Mutating a minibinder against a DUF4325 domain-containing protein

The target was a DUF4325 domain-containing protein from Pasteurellaceae.

Target sequence: MNTKYINVAKDFSPKAFGRTEEHGPFNGTKFRKEFLEPIWKDYDRIEVDFSDFDASPGSTFLSGAFLMLVTKDNYSYDEVKNKLVILPKDSVFPSSVDLLLERVKPNA

Starting minibinder sequence: SPNESKLESSQEQFMFGERIFEQYVLEHPNVTKEELVEYGKRAFKERGYPPERFEKALKMISPLEMEIYGFNPDQ

Modelled complex:
Amino acid sequence: MNTKYINVAKDFSPKAFGRTEEHGPFNGTKFRKEFLEPIWKDYDRIEVDFSDFDASPGSTFLSGAFLMLVTKDNYSYDEVKNKLVILPKDSVFPSSVDLLLERVKPNA
Amino acid sequence: SPNESKLESSQEQFMFGERIFEQYVLEHPNVTKEELVEYGKRAFKERGYPPERFEKALKMISPLEMEIYGFNPDQ
């Protein structure tokens, strides 16, 4: 299994916040386009770790980073759901991402 | 620099607004949009922020992002 590990606070920004440039410079869309899209086809598993924040990002960041893989980049729900591993597992981030993705799950 | 300071202040206000939204709707699952706005404006004023900036912060959270916390903006 070919795995990529990314720590958002350390590798992208400790000030990560928001969905797009309207929210701020270190937004979820920027993270998606710079850290996920370029490597998406190179890895079977991408671990995204939200440790090490003093003030962690909210749902707007998660939307820009992950939901838009499906809604803007047209990756399948199943591929995104199966490839992304959100860490820490005992944090609110895995379930928050799952809830966002459930809204764009195909076939009601 | 002044431009960096202004951008950081605006980002801080949006972050504060998003956190107010998240906390209040989780604590008040039946809150109306009008009640949420009234609360958020008051919280902004108490923090020293322009109260209308809460409404701007709220507009930058999509309906889907709000539903994560159980809030339906169309009620």

All structures and outcomes here were predicted by computation, not measured in an assay.

When E65Y was introduced into the starting binder, the predicted verdict for binding was a large impairment. E65, on the binder's fourth helix, had formed a salt bridge with target R19, a hydrogen bond with target S63, and close contacts with target S59 and T60. The mutant could not be placed reliably on the target, perhaps because a bulky, neutral ring could not replace a carboxylate in this polar site. The starting design remained the parent sequence, the best so far and the basis for the next mutant.

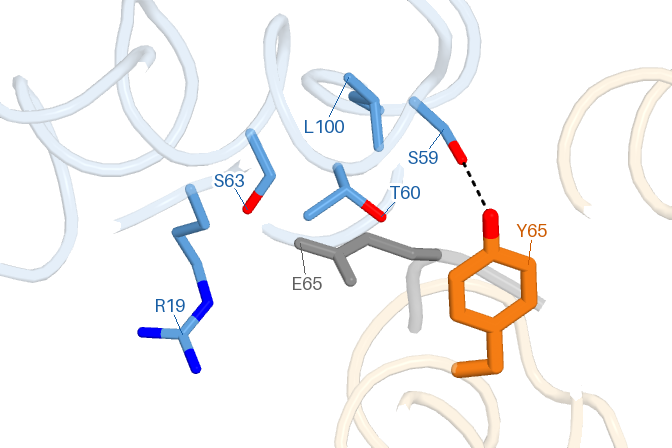
E65Y is shown with the old side chain in gray, the new one in orange, and target R19, S59, T60, S63 and L100 in blue. Only one of the repeated predictions is pictured each time, with dashes for its possible hydrogen bonds; the text counts only contacts that most of the models share.

With L64I, the modelled association of the binder with the target seemed to improve greatly. Both leucine and isoleucine at this fourth-helix position rested against target R103, so the contacts alone did not explain the gain. Branching nearer the backbone may have fitted the nonpolar stretch of the arginine more closely. L64I became part of the parent sequence.

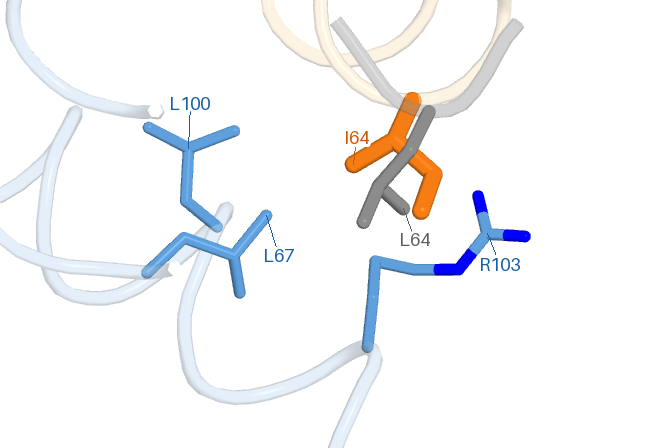
L64I is shown beside target L67, L100 and R103.

The complex formed by the target and the binder bearing Q11F and E18Y was predicted to be far looser than with the parent sequence. On the binder's first helix, Q11 had touched target F17 and G24, while E18 had lain against target F17 and T60 and hydrogen-bonded to the latter. No dependable arrangement emerged for the mutant. The new rings may have crowded the surface or cost that hydrogen bond, but their effects could not be separated, and both were dropped.

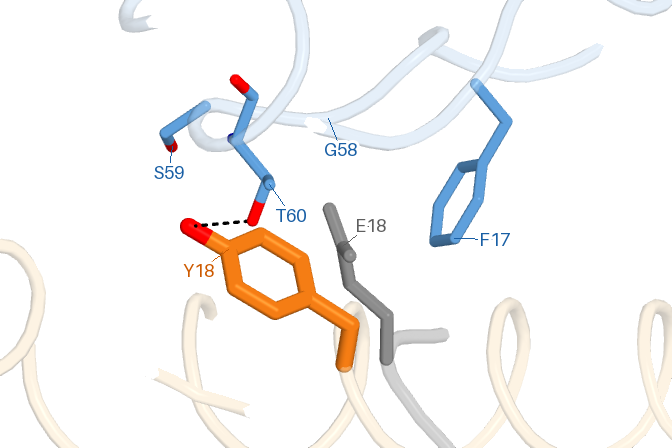
E18Y is shown with target F17, G58, S59 and T60.

Here is what R53E did to the binder: it raised the predicted affinity. Neither residue at this third-helix position made lasting contact with the target. Elsewhere, binder F14 gained contact with target H23 and T60, binder R19 reached target A55, and binder E18 left target F17. The charge reversal presumably acted indirectly, through overall electrostatics or the way the helices settled. R53E was carried forward with L64I.

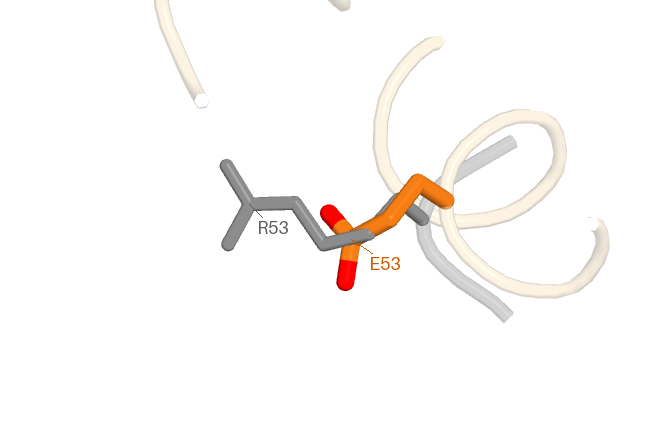
R53E is shown with no target residue close enough to draw.

When M15Q was introduced, the computed verdict for binding was essentially no change. Glutamine lay against target F17 just as methionine had from this first-helix position. The two side chains have similar reach, which may have mattered more here than polarity. The parent sequence kept M15.

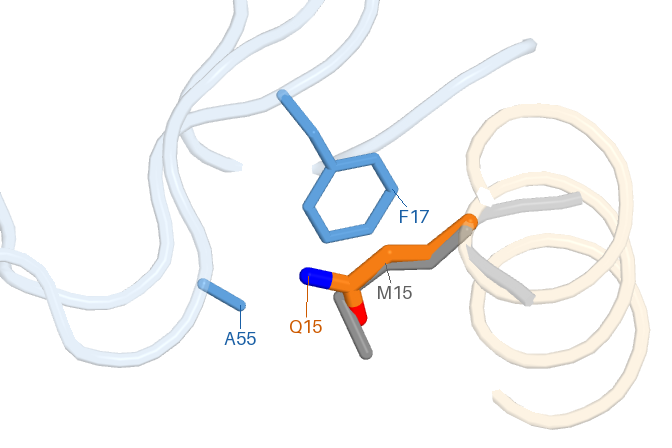
M15Q is shown near target F17 and A55.

With E65D, the predicted association seemed to deteriorate sharply, and the mutation was discarded. Aspartate preserved the negative charge that had paired with target R19, yet the binder's position became uncertain. Being one methylene shorter, it probably could not reach target R19 and S63 while the binder kept the backbone hydrogen bond between position 65 and target S59. Charge alone appeared insufficient.

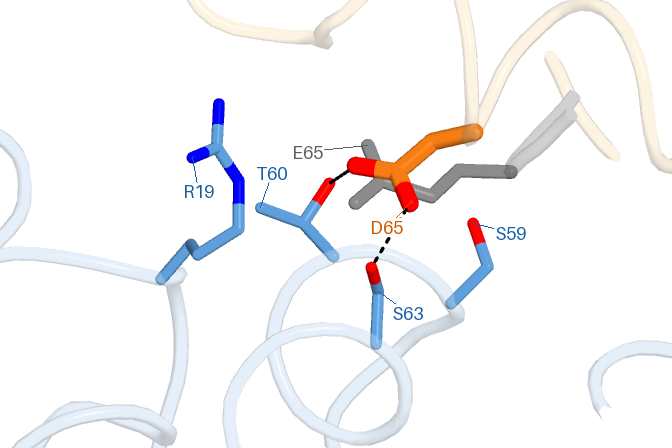
E65D is shown with target R19, S59, T60 and S63.

The complex with the binder bearing M60H was computed to be much looser than with the parent sequence. M60, on the binder's third helix, had nestled against target E22 and H23 and made backbone hydrogen bonds to target R19 and H23. Histidine kept only the bond to R19, and despite some new contacts elsewhere, binder F14 lost target T60. A rigid, polar ring probably could not follow the surface as flexible methionine had. M60 stayed.

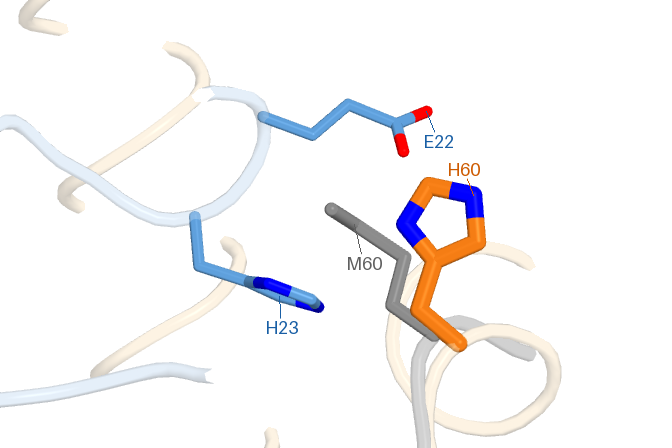
M60H is shown beside target E22 and H23.

As for what E65T did to the binder, it greatly lowered the expected affinity. Threonine can form hydrogen bonds, but it has neither the charge that glutamate had offered target R19 nor the same reach toward target S63. That combined loss plausibly explained why no trustworthy binding arrangement was found. The parent sequence retained E65.

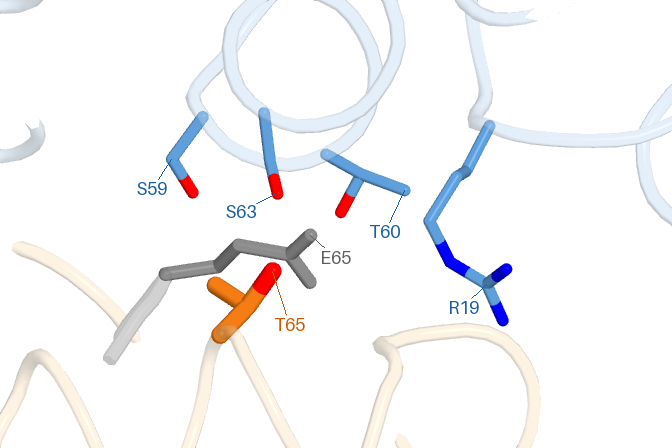
E65T is shown among target R19, S59, T60 and S63.

When M60T was introduced, the predicted verdict was a severe impairment of binding. As with histidine, the backbone hydrogen bond to target R19 survived, while the bond to target H23 and the packing against target E22 and H23 disappeared. A small polar side chain thus lost the same contacts as a larger one, suggesting a need for methionine's long, pliable, nonpolar chain. The mutation was not kept.

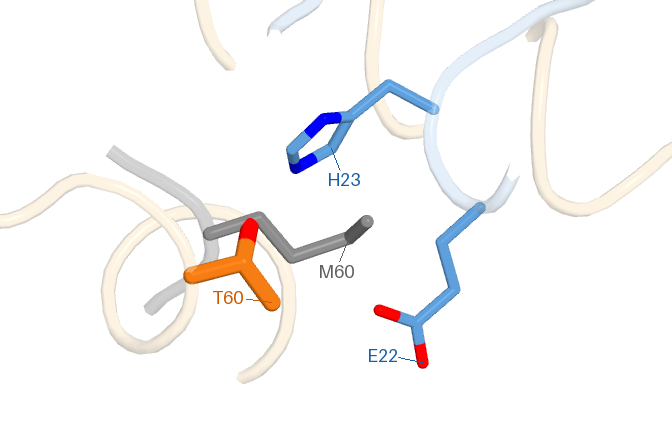
M60T is shown next to target E22 and H23.

With I61V and E65I together, the modelled association seemed to deteriorate greatly. Binder I61, in the loop before the fourth helix, had touched target T60, but the shorter valine had no lasting contact. Isoleucine at 65 only grazed target S59 and T60, without glutamate's salt bridge or hydrogen bonds. The binder shifted, bringing its I64 against target R19 and T60 and breaking the backbone bond between its M60 and target R19. Earlier mutants made the loss of E65 a likely contributor, though the pair could not be disentangled. Neither was retained.

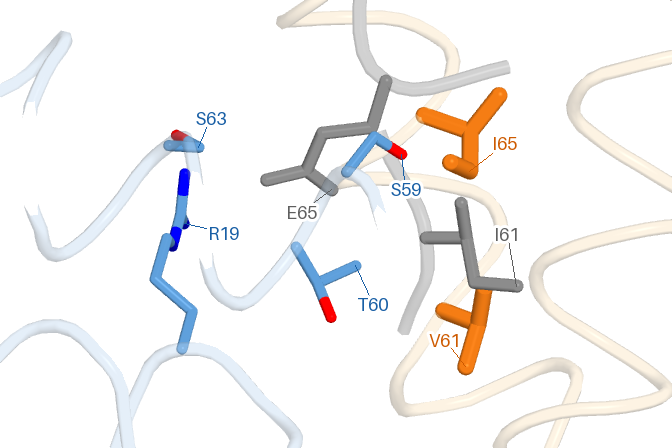
E65I and I61V are shown with target R19, S59, T60 and S63.

The complex formed with the E18I mutant was predicted to be far looser than with the parent sequence. Binder E18 had sat against target G58 and T60, hydrogen-bonding to both the backbone and the side chain of T60. Isoleucine, whose side chain cannot make such bonds, met target F17 and H23 instead. The binder moved, and its F14 lost target F17, H23 and T60. The glutamate therefore seemed to hold the first helix in register, and it stayed.

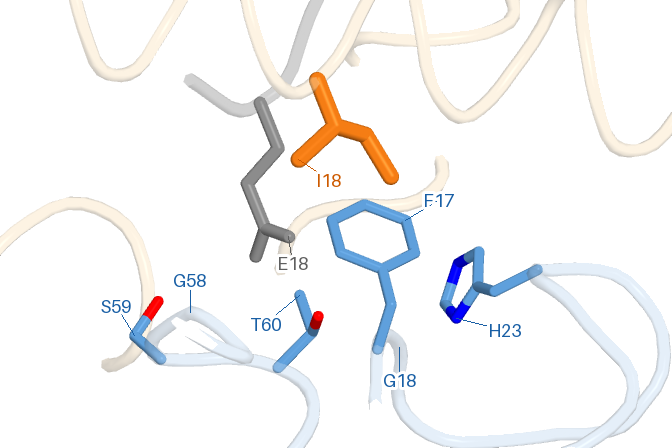
E18I is shown with target F17, G18, H23, G58, S59 and T60.

Here is what F14L did to the binder: it lowered the computed affinity steeply. From the first helix, F14 had spanned target F17, H23 and T60, whereas leucine reached only F17. Binder M60 also changed partners, gaining target F17 and T60 but losing its contact with target E22 and its backbone bond to target H23. A broad aromatic ring may have both filled this site and supported its neighbors. The parent sequence was unchanged.

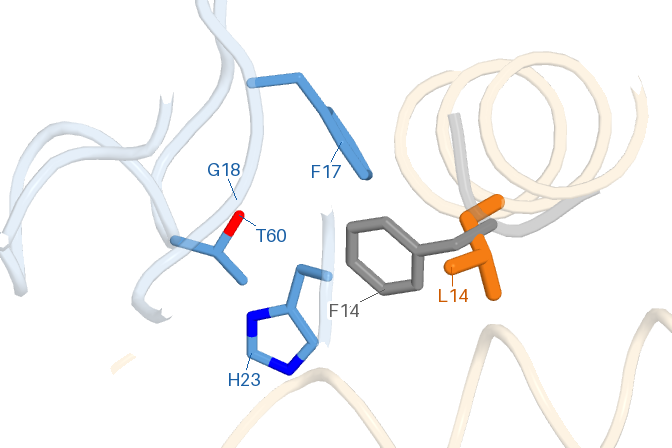
F14L is shown amid target F17, G18, H23 and T60.

When M60V was introduced, the expected verdict for binding was a large impairment. Where methionine had lain along target E22 and H23, valine's contacts could not be read, because the binder's placement was unreliable. Valine is nonpolar but short and branched, so hydrophobicity without reach appeared not to be enough. Methionine was retained.

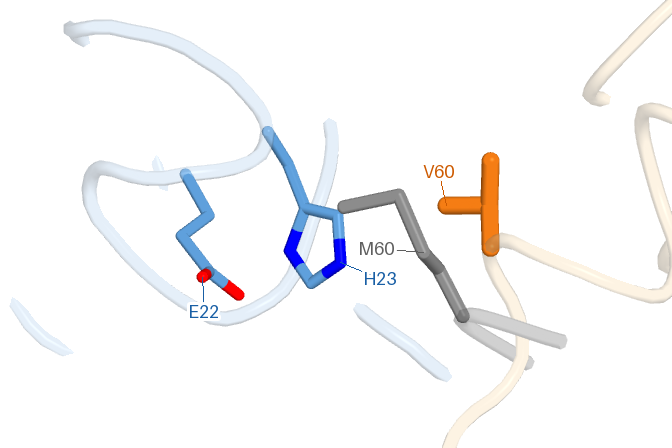
M60V is shown alongside target E22 and H23.

With F14A, the predicted association seemed to deteriorate, and the mutation was set aside. Alanine still touched target F17 but lost target H23 and T60. Binder E65 and Y69 lost their hydrogen bonds with target S59, while binder E18 gained one. This again suggested that the ring's breadth mattered, although the contacts did not clearly explain why alanine cost less than leucine.

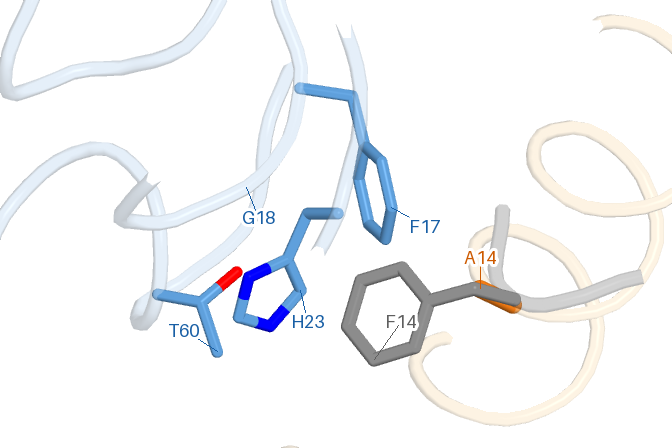
F14A is shown with target F17, G18, H23 and T60.

The complex with the binder bearing N3L was modelled as looser than with the parent sequence. N3, in the binder's opening loop, had hydrogen-bonded to the backbone of target F12. Leucine has no side-chain amide and made no persistent contact, so a peripheral tether may have been lost. N3 remained in place.

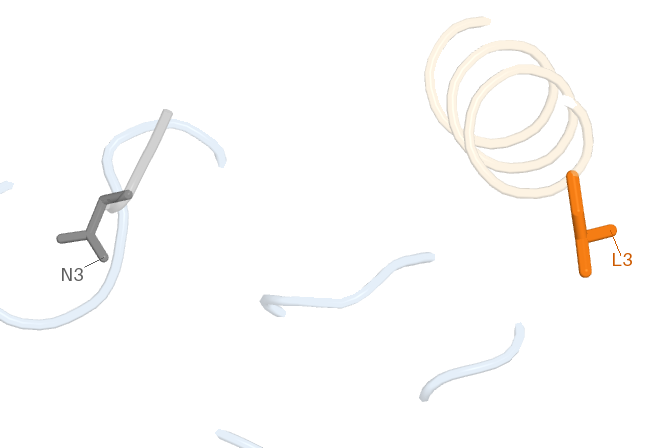
N3L is shown with the old binder laid onto the new pose and no target residue close enough to draw.

As for what Q13H and E27A did together, they raised the predicted affinity. Both positions lay on the binder's first helix, and neither engaged the target consistently before or after. Binder Q11 gained a contact with target H23, hinting at an indirect adjustment of the helix, but the contacts offered little further explanation and neither mutation could be credited alone. Both joined the parent sequence.

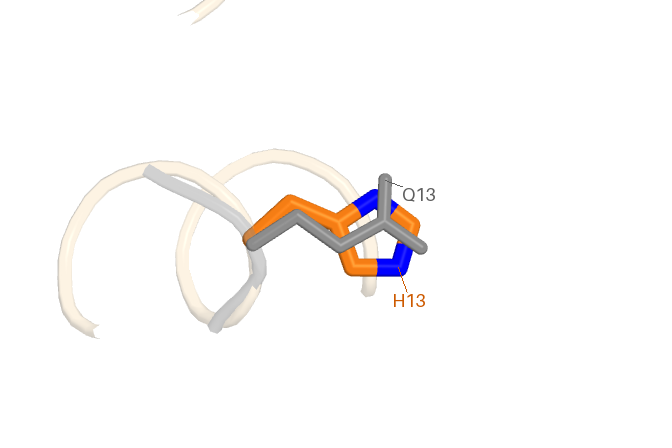
Q13H is shown with no target residue near enough to draw.

When F14M and I61V were introduced, the computed verdict for binding was a large impairment. Methionine at 14 kept contact with target F17 and H23 but not T60, and valine at 61 also lost target T60. The binder shifted, its L7 leaving target F17 and P25 while its E18 and E22 formed new hydrogen bonds to target S59. Thinner packing around target T60 was a plausible cause, though each mutation's share was unknown. Both were rejected.

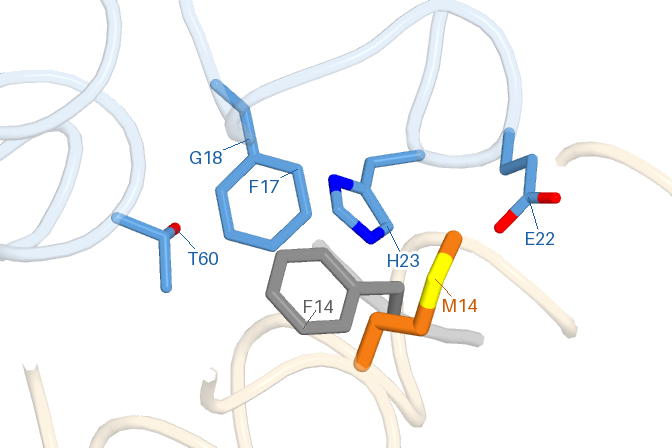
F14M is shown with target F17, G18, E22, H23 and T60.

The best design overall carried Q13H, E27A, R53E and L64I. Its interface was modelled with confidence, and it was predicted to bind far better than the starting binder.

Final sequence: SPNESKLESSQEHFMFGERIFEQYVLAHPNVTKEELVEYGKRAFKERGYPPEEFEKALKMISPIEMEIYGFNPDQ

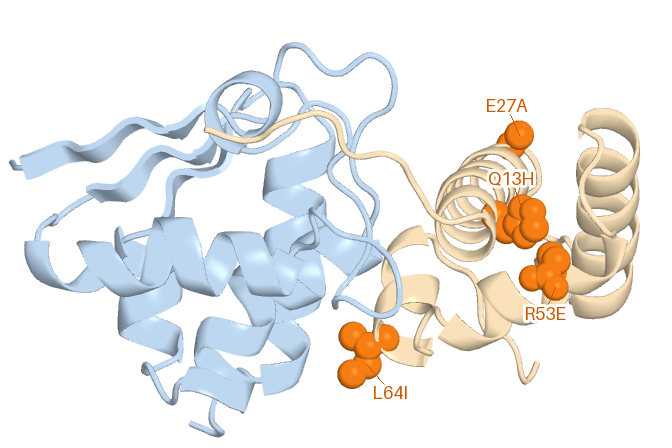
The whole final complex is shown with the target in pale blue, the binder in pale orange, and the side chains changed by Q13H, E27A, R53E and L64I as orange spheres.

The predictions favored a binder with glutamates at positions 65 and 18. E65 supplied both charge and reach to target R19 and S63, and shorter or neutral replacements fared far worse. E18 supplied hydrogen bonds to target T60 that a nonpolar side chain could not. Beside these polar anchors, the predictions favored phenylalanine at 14, spanning target F17, H23 and T60, and long, flexible methionine at 60, lying along target E22 and H23. Smaller aliphatic residues at 14, and histidine or short, branched residues at 60, were best avoided. Isoleucine at 61 also seemed worth keeping against target T60, although it was never changed alone.

Around this core, the predictions preferred isoleucine to leucine at binder position 64, against target R103, preferred asparagine to leucine at 3, and accepted methionine or glutamine at 15. In the final model, binder E67 formed a salt bridge with target R103, I68 met target L99 and L100, and Y69 bonded to the backbone of target S59, but these positions went untested. Overall, the predictions favored preserving the central polar and packing contacts, refining side-chain shape at 64, and keeping the changes away from the interface: glutamate at 53, and histidine at 13 together with alanine at 27.